# Antibody substitutions against a DUF2185 domain-containing protein

Target, a DUF2185 domain-containing protein: MSNDWAFAEPQTHAVVTLKQITEGEAPILLVFHEKSDGDWLFLDGGPFSVEEASLVPFQTIATLDPSIVELAKLPPGWTAKRSARGEPWQCSPSKELPEA

Starting antibody Fv, numbered sequentially along each chain: VH: DVQLQESGPSLVKPSQTLSLTCSVTGDYYPIRYWSWIRKFPGNRLEYMGYVDQVGKTKYNPSLKSRISITRDTSKNQYYLDLNSVTTEDTATYYCANLLRYYWGQGTLVTVSA VL: DIVLTQSPATLSVTPGNSVSLSCRASQSLGINLHWYQQKSHESPRLLIKAVSQRASGIPSRFSGSGSGTDFTLSINSVETEDFGMYFCQQVLQIPYTFGGGTKLEIK

Co-folded model of the target and the binder:
């Protein structure tokens, strides 16, 4: 096993994902690296209930889908999307909603 | 930057319905998960329930028959109704996104004759 | 419902000393345990998420540990700004219950 961990966060860093992703029933298609706290979210791009959200170690996500290593340099405040596993990531700044 | 602001009456009479509004600015789509939490005199916190981005709600069983949480996504507003209040419902009420750890300022509601 | 039991209810401490706050859960939580600080007239502030992970901007004197049902918040060299209430919260299942809190006060 290589000790080459590409992310700034340690392998044990808790990240948000979905139960359908950890159970192998949905691919990772949408990733957020949050500006406000540097948190990571790994989502399938569809709607979800909060009960489907779960916290897992970062290493768990990397083991499930090693292609996320391509996002190691995704800055805080950015979003990555793809249409399917195996397709290129399309990265852009995360949108903020208009202020009231 | 996400901002949450609770609004509603500060005084409610027993047996009435307590109605509060949470107004949200600055959120973005995958983080639309809004909870209501209250803090009693004596500093105990109680999770009340949530509404999420697909409109699903779930409530603390201790409140299930009295609580309703609804939303108006076009106004980005989220509503708490608590029926048949008693003086034991006196508390500071917060709206929050507990997935992203945003909290409103809180609003004190006193239930008194 | 998952019950969280915090002890002690009150800790009196001289600034500069270190303290530990306990949270025990009625069932195993894995990493689904957060710690909040709440000062008078303020909203709760996230300190530690997922048992041991300091939230953004939280001083390194705060640390969390534990597993299973037993969790600890530690504060090294308490500062006067640290006085207030501390709550644990489980996020394993709805309702996301809170502990009863520990009040940290000046000795």

All structures and binding outcomes reported here came from computation, not measurement.

## Heavy Asp52Gly and Tyr102Glu

The heavy Asp52Gly/Tyr102Glu mutant, modelled with the target, was seemingly a weaker binder than the starting design, which remained the reference. In CDR-H2, Asp52 had hydrogen-bonded to target Ser49 and the Val50 backbone, whereas glycine only grazed target Glu99. In CDR-H3, Glu102 lost a faint contact with target Ser36. A new salt bridge from heavy Arg32 to target Glu99 apparently did not compensate.

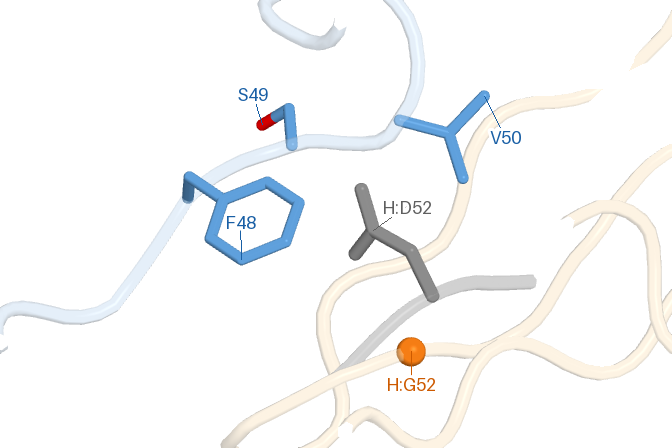
Heavy Asp52Gly beside target Phe48, Ser49 and Val50, with the old side chain gray, the new one orange and target residues blue. Here and below, any dashes link polar atoms that lie close in one sampled model; only those that persist from model to model count as bonds in the text.

## Heavy Pro30Ile and Tyr50Leu

When heavy Pro30Ile and Tyr50Leu were introduced, the predicted complex was weaker. Ile30 in CDR-H1 extended proline's contact with target Phe32 to Leu41 and Leu97. Leu50 in CDR-H2 still met target Val50 but lacked tyrosine's hydrogen bond to Glu51, and heavy Asp52 released target Ser49. The polar losses may have outweighed the added packing.

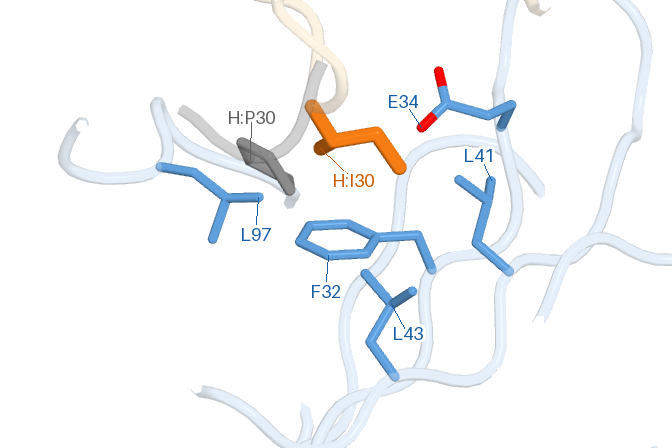
Heavy Pro30Ile near target Phe32, Leu41 and Leu97.

## Heavy Lys56Arg and light Gln53Asn

Versus the reference, heavy Lys56Arg with light Gln53Asn was predicted to bind about equally well. Heavy position 56, in CDR-H2, traded a salt bridge with target Glu51 for a hydrogen bond to Ser49. The shorter light Asn53, in CDR-L2, lost the hydrogen bond to target His13 but kept the one to the Ala14 backbone. Neither substitution was retained.

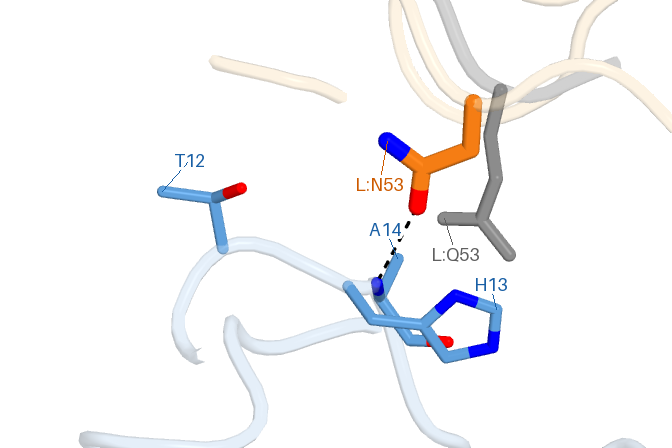
Light Gln53Asn beside target His13 and Ala14.

## Heavy Tyr29Ser and Thr57Ile

With heavy Tyr29Ser and Thr57Ile applied, predicted binding went up, and this mutant became the reference. Tyr29 in CDR-H1 had made no stable contact, whereas the small serine hydrogen-bonded to target Glu34. Position 57 in CDR-H2 stayed out of contact. Heavy Tyr28 also gained packing against target Lys95, and heavy Val54 against target Phe48 and Ser49. The serine offered the more direct explanation, although it was not tested alone.

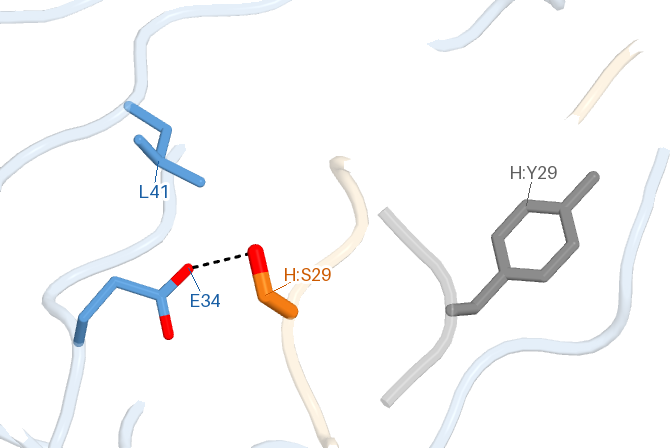
Heavy Tyr29Ser near target Glu34 and Leu41, with the old binder superposed on the new pose.

## Heavy Asp52Leu and Lys58Arg

In the model, the heavy Asp52Leu/Lys58Arg mutant appeared to be a far weaker binder. Leu52 touched target Val50 but could not reproduce aspartate's hydrogen bonds, and Arg58, despite its charge, lost lysine's salt bridge to target Glu51. Heavy Tyr50 also let go of target Val50 and Glu51, and heavy Gln53 lost its bond to the target Phe48 backbone, suggesting a broad loosening of CDR-H2.

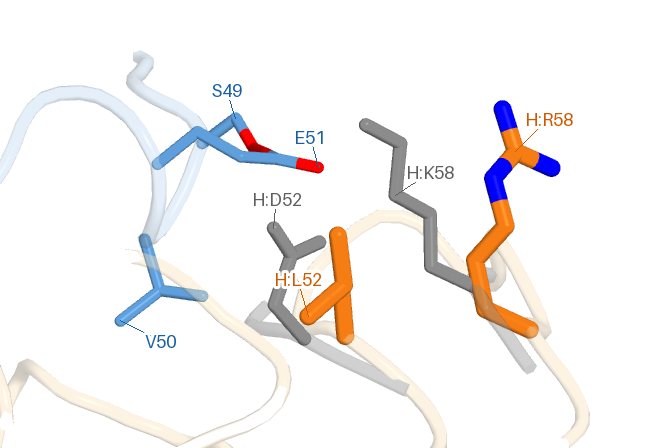
Heavy Asp52Leu and Lys58Arg beside target Ser49, Val50 and Glu51.

## Heavy Lys56His and light Gln53Asn

Introducing heavy Lys56His and light Gln53Asn left the computed complex about as tight as before, and the reference stood. Heavy His56 only brushed target Ser49 and Glu51. Light Asn53 again kept just its backbone bond to target Ala14 and its packing against His13, while light Lys49 gained a bond to the same backbone. The heavy Lys56 salt bridge thus seemed dispensable.

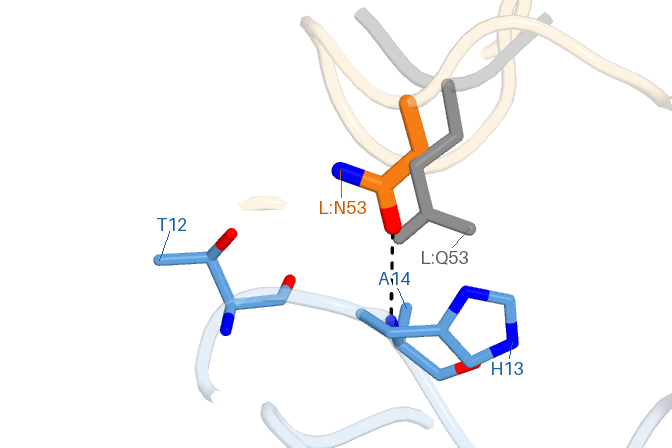
Light Gln53Asn near target Thr12, His13 and Ala14.

## Heavy Tyr28Thr and Arg100Gly

Compared with the reference, heavy Tyr28Thr with Arg100Gly was predicted to bind far more weakly. Thr28 in CDR-H1 preserved contact with target Lys95 and Glu96. Gly100 in CDR-H3 lost arginine's salt bridges to target Glu34, Asp37 and Asp39, and heavy Leu99 left target Val50. Removing the positive charge from this acidic cluster was the likely cause.

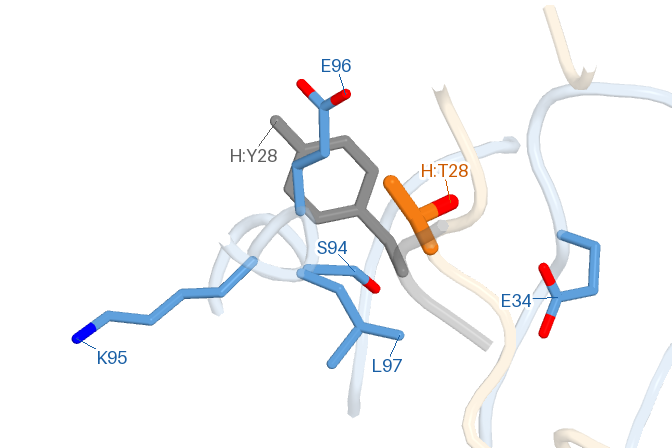
Heavy Tyr28Thr near target Lys95 and Glu96.

## Heavy Arg32Lys and light Ile94Val

Once heavy Arg32Lys and light Ile94Val were applied, expected binding rose, and both were carried into a new reference. In CDR-H1, Arg32 had hydrogen-bonded to the target Leu97 backbone, whereas lysine merely grazed target Val50. Light Val94 in CDR-L3 rested against target Glu51, as isoleucine had. These contacts did not explain the gain.

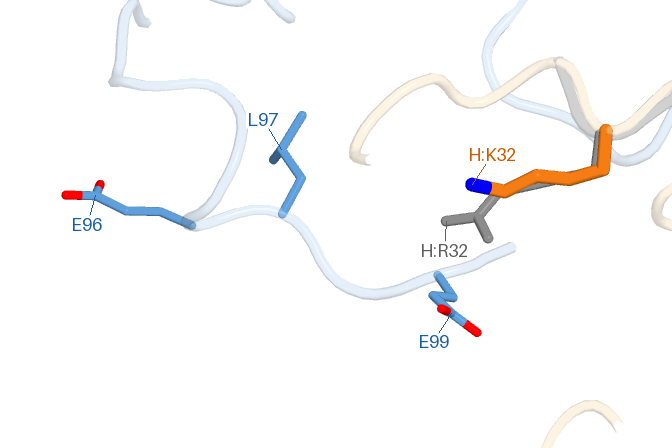
Heavy Arg32Lys near target Glu96, Leu97 and Glu99.

## Heavy Val54Ile and light Gln53Glu

Modelled in the complex, the heavy Val54Ile/light Gln53Glu mutant seemed no different as a binder and was not retained. Heavy Ile54 in CDR-H2 covered target Phe48 and Ser49 as valine had. Light Glu53, similar to glutamine in shape, kept the hydrogen bonds to target His13 and Ala14. Light Lys49 added contacts with target Ala14.

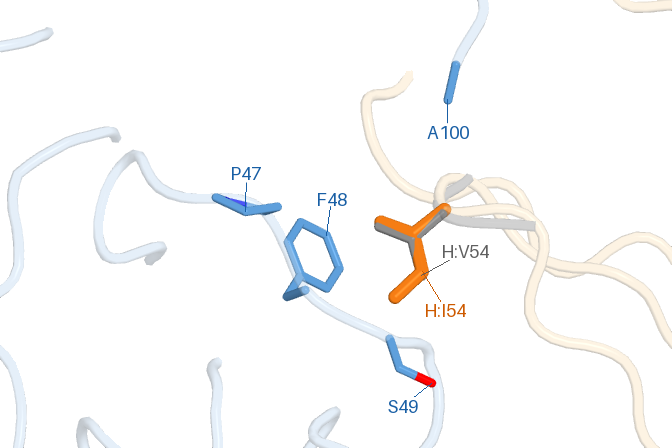
Heavy Val54Ile beside target Phe48 and Ser49.

## Heavy Tyr33Phe and light Gln53Glu

When heavy Tyr33Phe and light Gln53Glu were combined, the modelled complex was weaker. Heavy Phe33 in CDR-H1 still lay against target Val50, and light Glu53 kept its contacts with target His13 and Ala14. The glutamate had just been tolerated, which pointed to the missing tyrosine hydroxyl, although no lost contact accounted for the result.

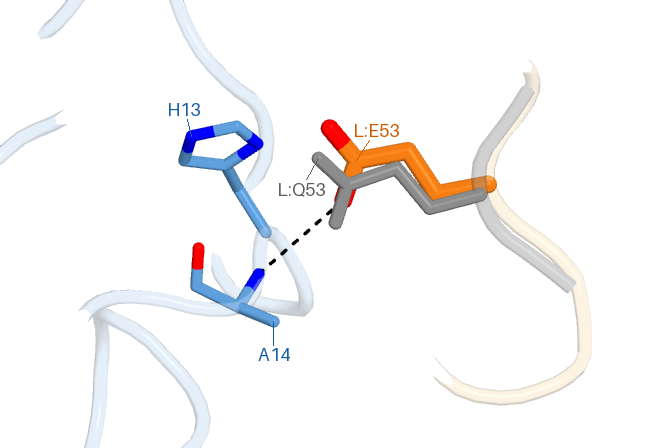
Light Gln53Glu beside target His13 and Ala14.

## Heavy Tyr28Ser and Val54Ile

Against the reference, heavy Tyr28Ser with Val54Ile was probably an equally good binder in the prediction and was not adopted. Ser28 replaced the ring's packing against target Lys95 with glancing contacts, while Ile54 stayed against target Phe48 and Ser49. Heavy Trp34 and Arg71 gained polar contacts with target Glu99. An aromatic residue at 28 appeared unnecessary.

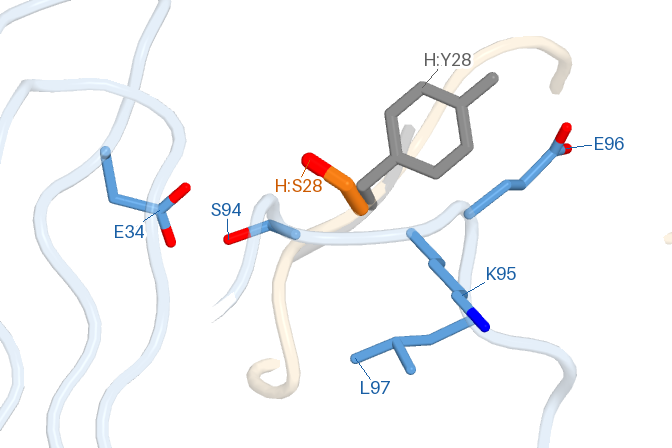
Heavy Tyr28Ser near target Glu34, Lys95 and Leu97.

## Heavy Tyr28Ser and Pro30Leu

With heavy Tyr28Ser and Pro30Leu in place, predicted binding went down. Ser28 only skimmed target Ser36. Leu30 kept proline's contacts with target Phe32 and Leu41 but exchanged Leu43 for Leu97. Its backbone bonded to target Glu34, while heavy Ser29 lost its bond to that residue. Since Ser28 had been tolerated, the rigid proline may have been needed to shape the loop.

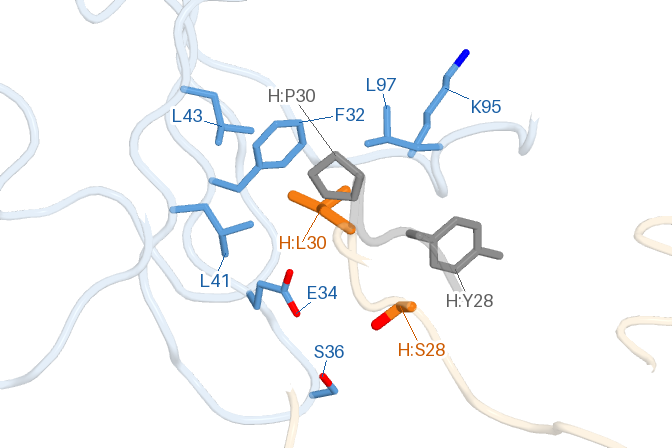
Heavy Pro30Leu and Tyr28Ser near target Phe32, Glu34, Leu41 and Lys95.

## Heavy Tyr28Ser and light Gln53Glu

The heavy Tyr28Ser/light Gln53Glu mutant was, as modelled, seemingly no different in binding, and the reference was kept. Heavy Ser28 again gave up close packing against target Lys95, and light Glu53 preserved glutamine's contacts. Heavy Tyr50 lost its hydrogen bond to target Glu51, perhaps offset by new bonds from heavy Asp27 and Lys32 to target Leu97 and from heavy Trp34 to target Glu99.

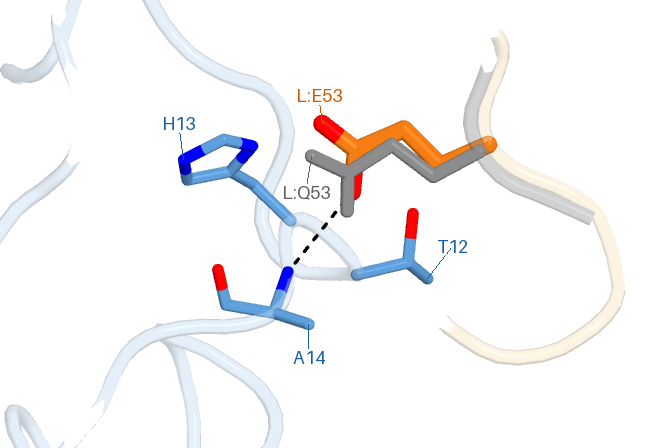
Light Gln53Glu near target Thr12, His13 and Ala14.

## Heavy Ser29Gly and Lys56Phe

Introducing heavy Ser29Gly and Lys56Phe weakened the predicted complex. Glycine lacked serine's hydroxyl for bonding to target Glu34, and Phe56 touched target Glu51 without a salt bridge. That bridge had been lost before at no apparent cost, so the missing serine was the likelier cause, though a nonpolar ring beside the glutamate may have contributed.

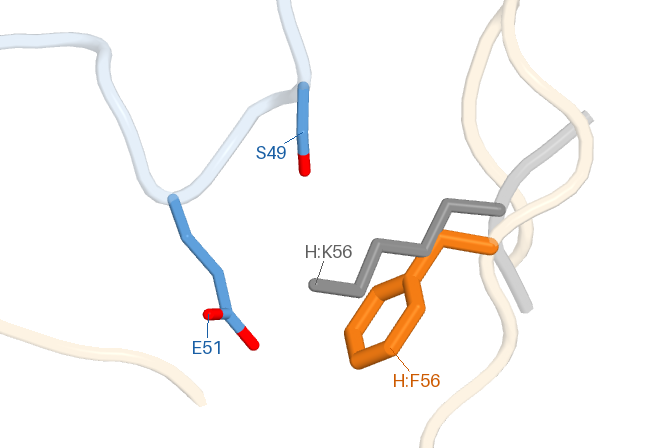
Heavy Lys56Phe beside target Ser49 and Glu51.

## Heavy Tyr28Ser and Tyr33Phe

Relative to the reference, heavy Tyr28Ser with Tyr33Phe was predicted to be the weaker binder. Ser28 made only light contacts and Phe33 remained against target Val50. CDR-H1 gained bonds to target Glu96 and Leu97, while light Val94 left target Glu51. Ser28 had been tolerated alongside light Glu53 whereas Phe33 had not, again implicating the tyrosine hydroxyl.

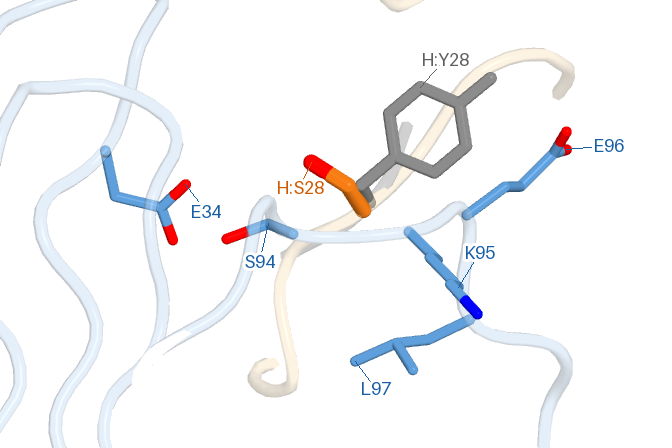
Heavy Tyr28Ser near target Lys95, Glu96 and Leu97.

## Heavy Ser29Phe and Leu99Phe

After heavy Ser29Phe and Leu99Phe were applied, computed binding fell. Phe29 forfeited the hydrogen bond to target Glu34, and heavy Pro30 withdrew from target Leu41 and Leu43. Phe99 in CDR-H3 reached beyond target Val50 to Val16 and Ala53, but this wider hydrophobic contact apparently could not make up for the disturbed CDR-H1.

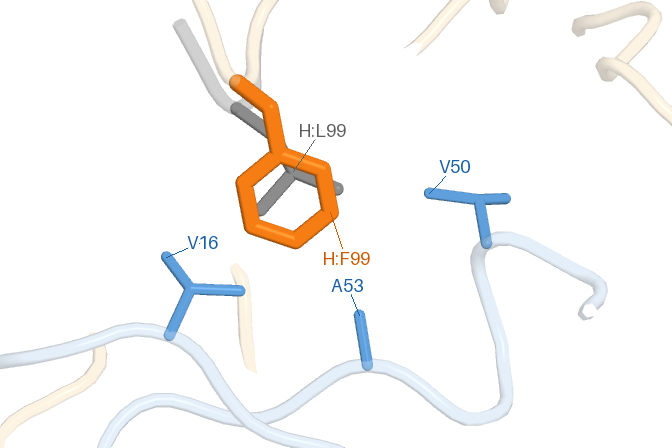
Heavy Leu99Phe near target Val16, Val50 and Ala53.

## Heavy Ile31Tyr and Tyr102Phe

The heavy Ile31Tyr/Tyr102Phe mutant seemed a weaker binder in the modelled complex. The bulkier Tyr31 in CDR-H1 kept target Phe48 but swapped Leu41 for Phe32 and Leu43. Phe102, lacking a hydroxyl, lost the hydrogen bond and packing with target Ser36. Bonds from heavy Ser29 to target Glu34 and heavy Tyr50 to target Glu51 also disappeared. Either substitution could have been responsible.

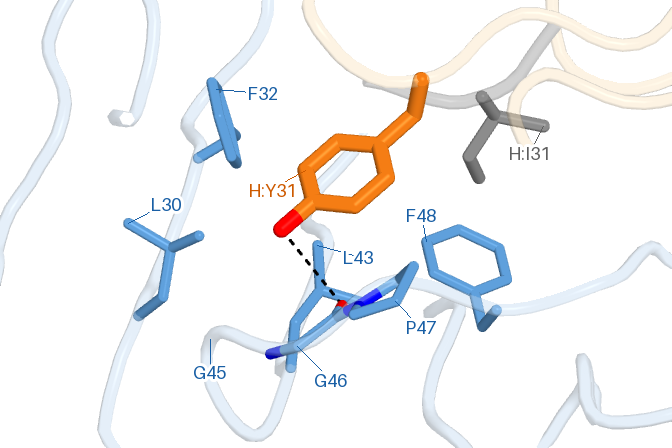
Heavy Ile31Tyr near target Phe32, Leu43 and Phe48.

## Heavy Tyr50Met and Arg100Phe

When heavy Tyr50Met and Arg100Phe were introduced, the predicted complex was far weaker. Met50 retained target Val50 but not the hydrogen bond to Glu51. Phe100 touched target Leu41 and gave up arginine's bonds to Glu34, Ser36, Asp37 and Asp39, and heavy Leu99 again left target Val50. As with glycine, the acidic cluster had lost its counter-charge, which probably explained much of the drop.

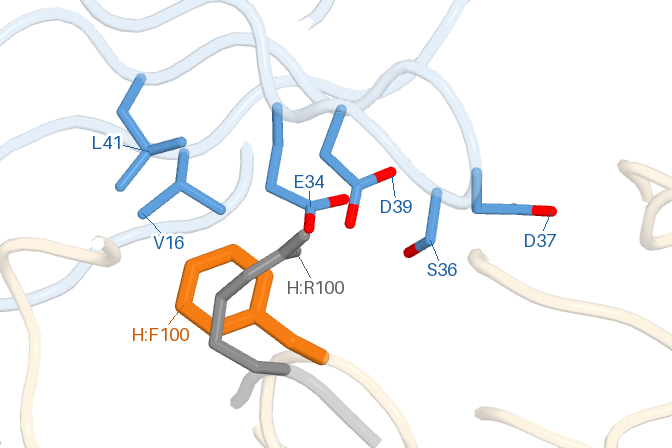
Heavy Arg100Phe near target Glu34, Asp37, Asp39 and Leu41.

## Overall best design and target preferences

The best design carried heavy Tyr29Ser, Arg32Lys and Thr57Ile with light Ile94Val. It was predicted to bind better than the starting design, with a confidently modelled interface.

Final sequence: VH: DVQLQESGPSLVKPSQTLSLTCSVTGDYSPIKYWSWIRKFPGNRLEYMGYVDQVGKIKYNPSLKSRISITRDTSKNQYYLDLNSVTTEDTATYYCANLLRYYWGQGTLVTVSA VL: DIVLTQSPATLSVTPGNSVSLSCRASQSLGINLHWYQQKSHESPRLLIKAVSQRASGIPSRFSGSGSGTDFTLSINSVETEDFGMYFCQQVLQVPYTFGGGTKLEIK

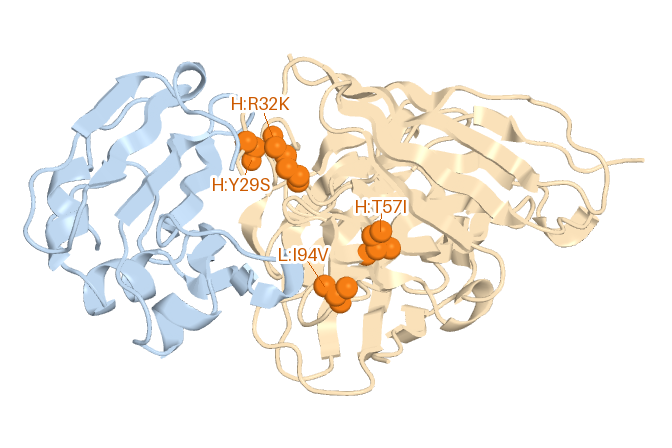
The final complex, with the target pale blue, the binder pale orange and side chains that differ from the start as orange spheres.

Substitutions were made in pairs, so single-position preferences remained inferences. The predictions most strongly favored heavy Arg100 against target Glu34, Asp37 and Asp39, and a polar CDR-H2 grip on target Ser49 to Glu51 through heavy Tyr50, Asp52 and Lys58. In CDR-H1 they favored a small hydroxyl at 29 for target Glu34, compact nonpolar Pro30 and Ile31 against target Phe32, Leu41, Leu43 and Phe48, and tyrosine at 33 beside target Val50. Heavy Tyr102 supplied a hydroxyl for target Ser36, while light Ile31 covered target Leu55 and Val56 and light Lys49 paired with target Asp39.

There was latitude for serine at heavy 28, isoleucine at heavy 54, arginine or histidine at heavy 56, and asparagine or glutamate at light 53. The predictions disfavored removing the charge at heavy 100, stripping the polar groups from heavy 29, 33, 50 or 52, and enlarging heavy 30 or 31. Extra hydrophobic contact did not make up for lost hydrogen bonds and salt bridges.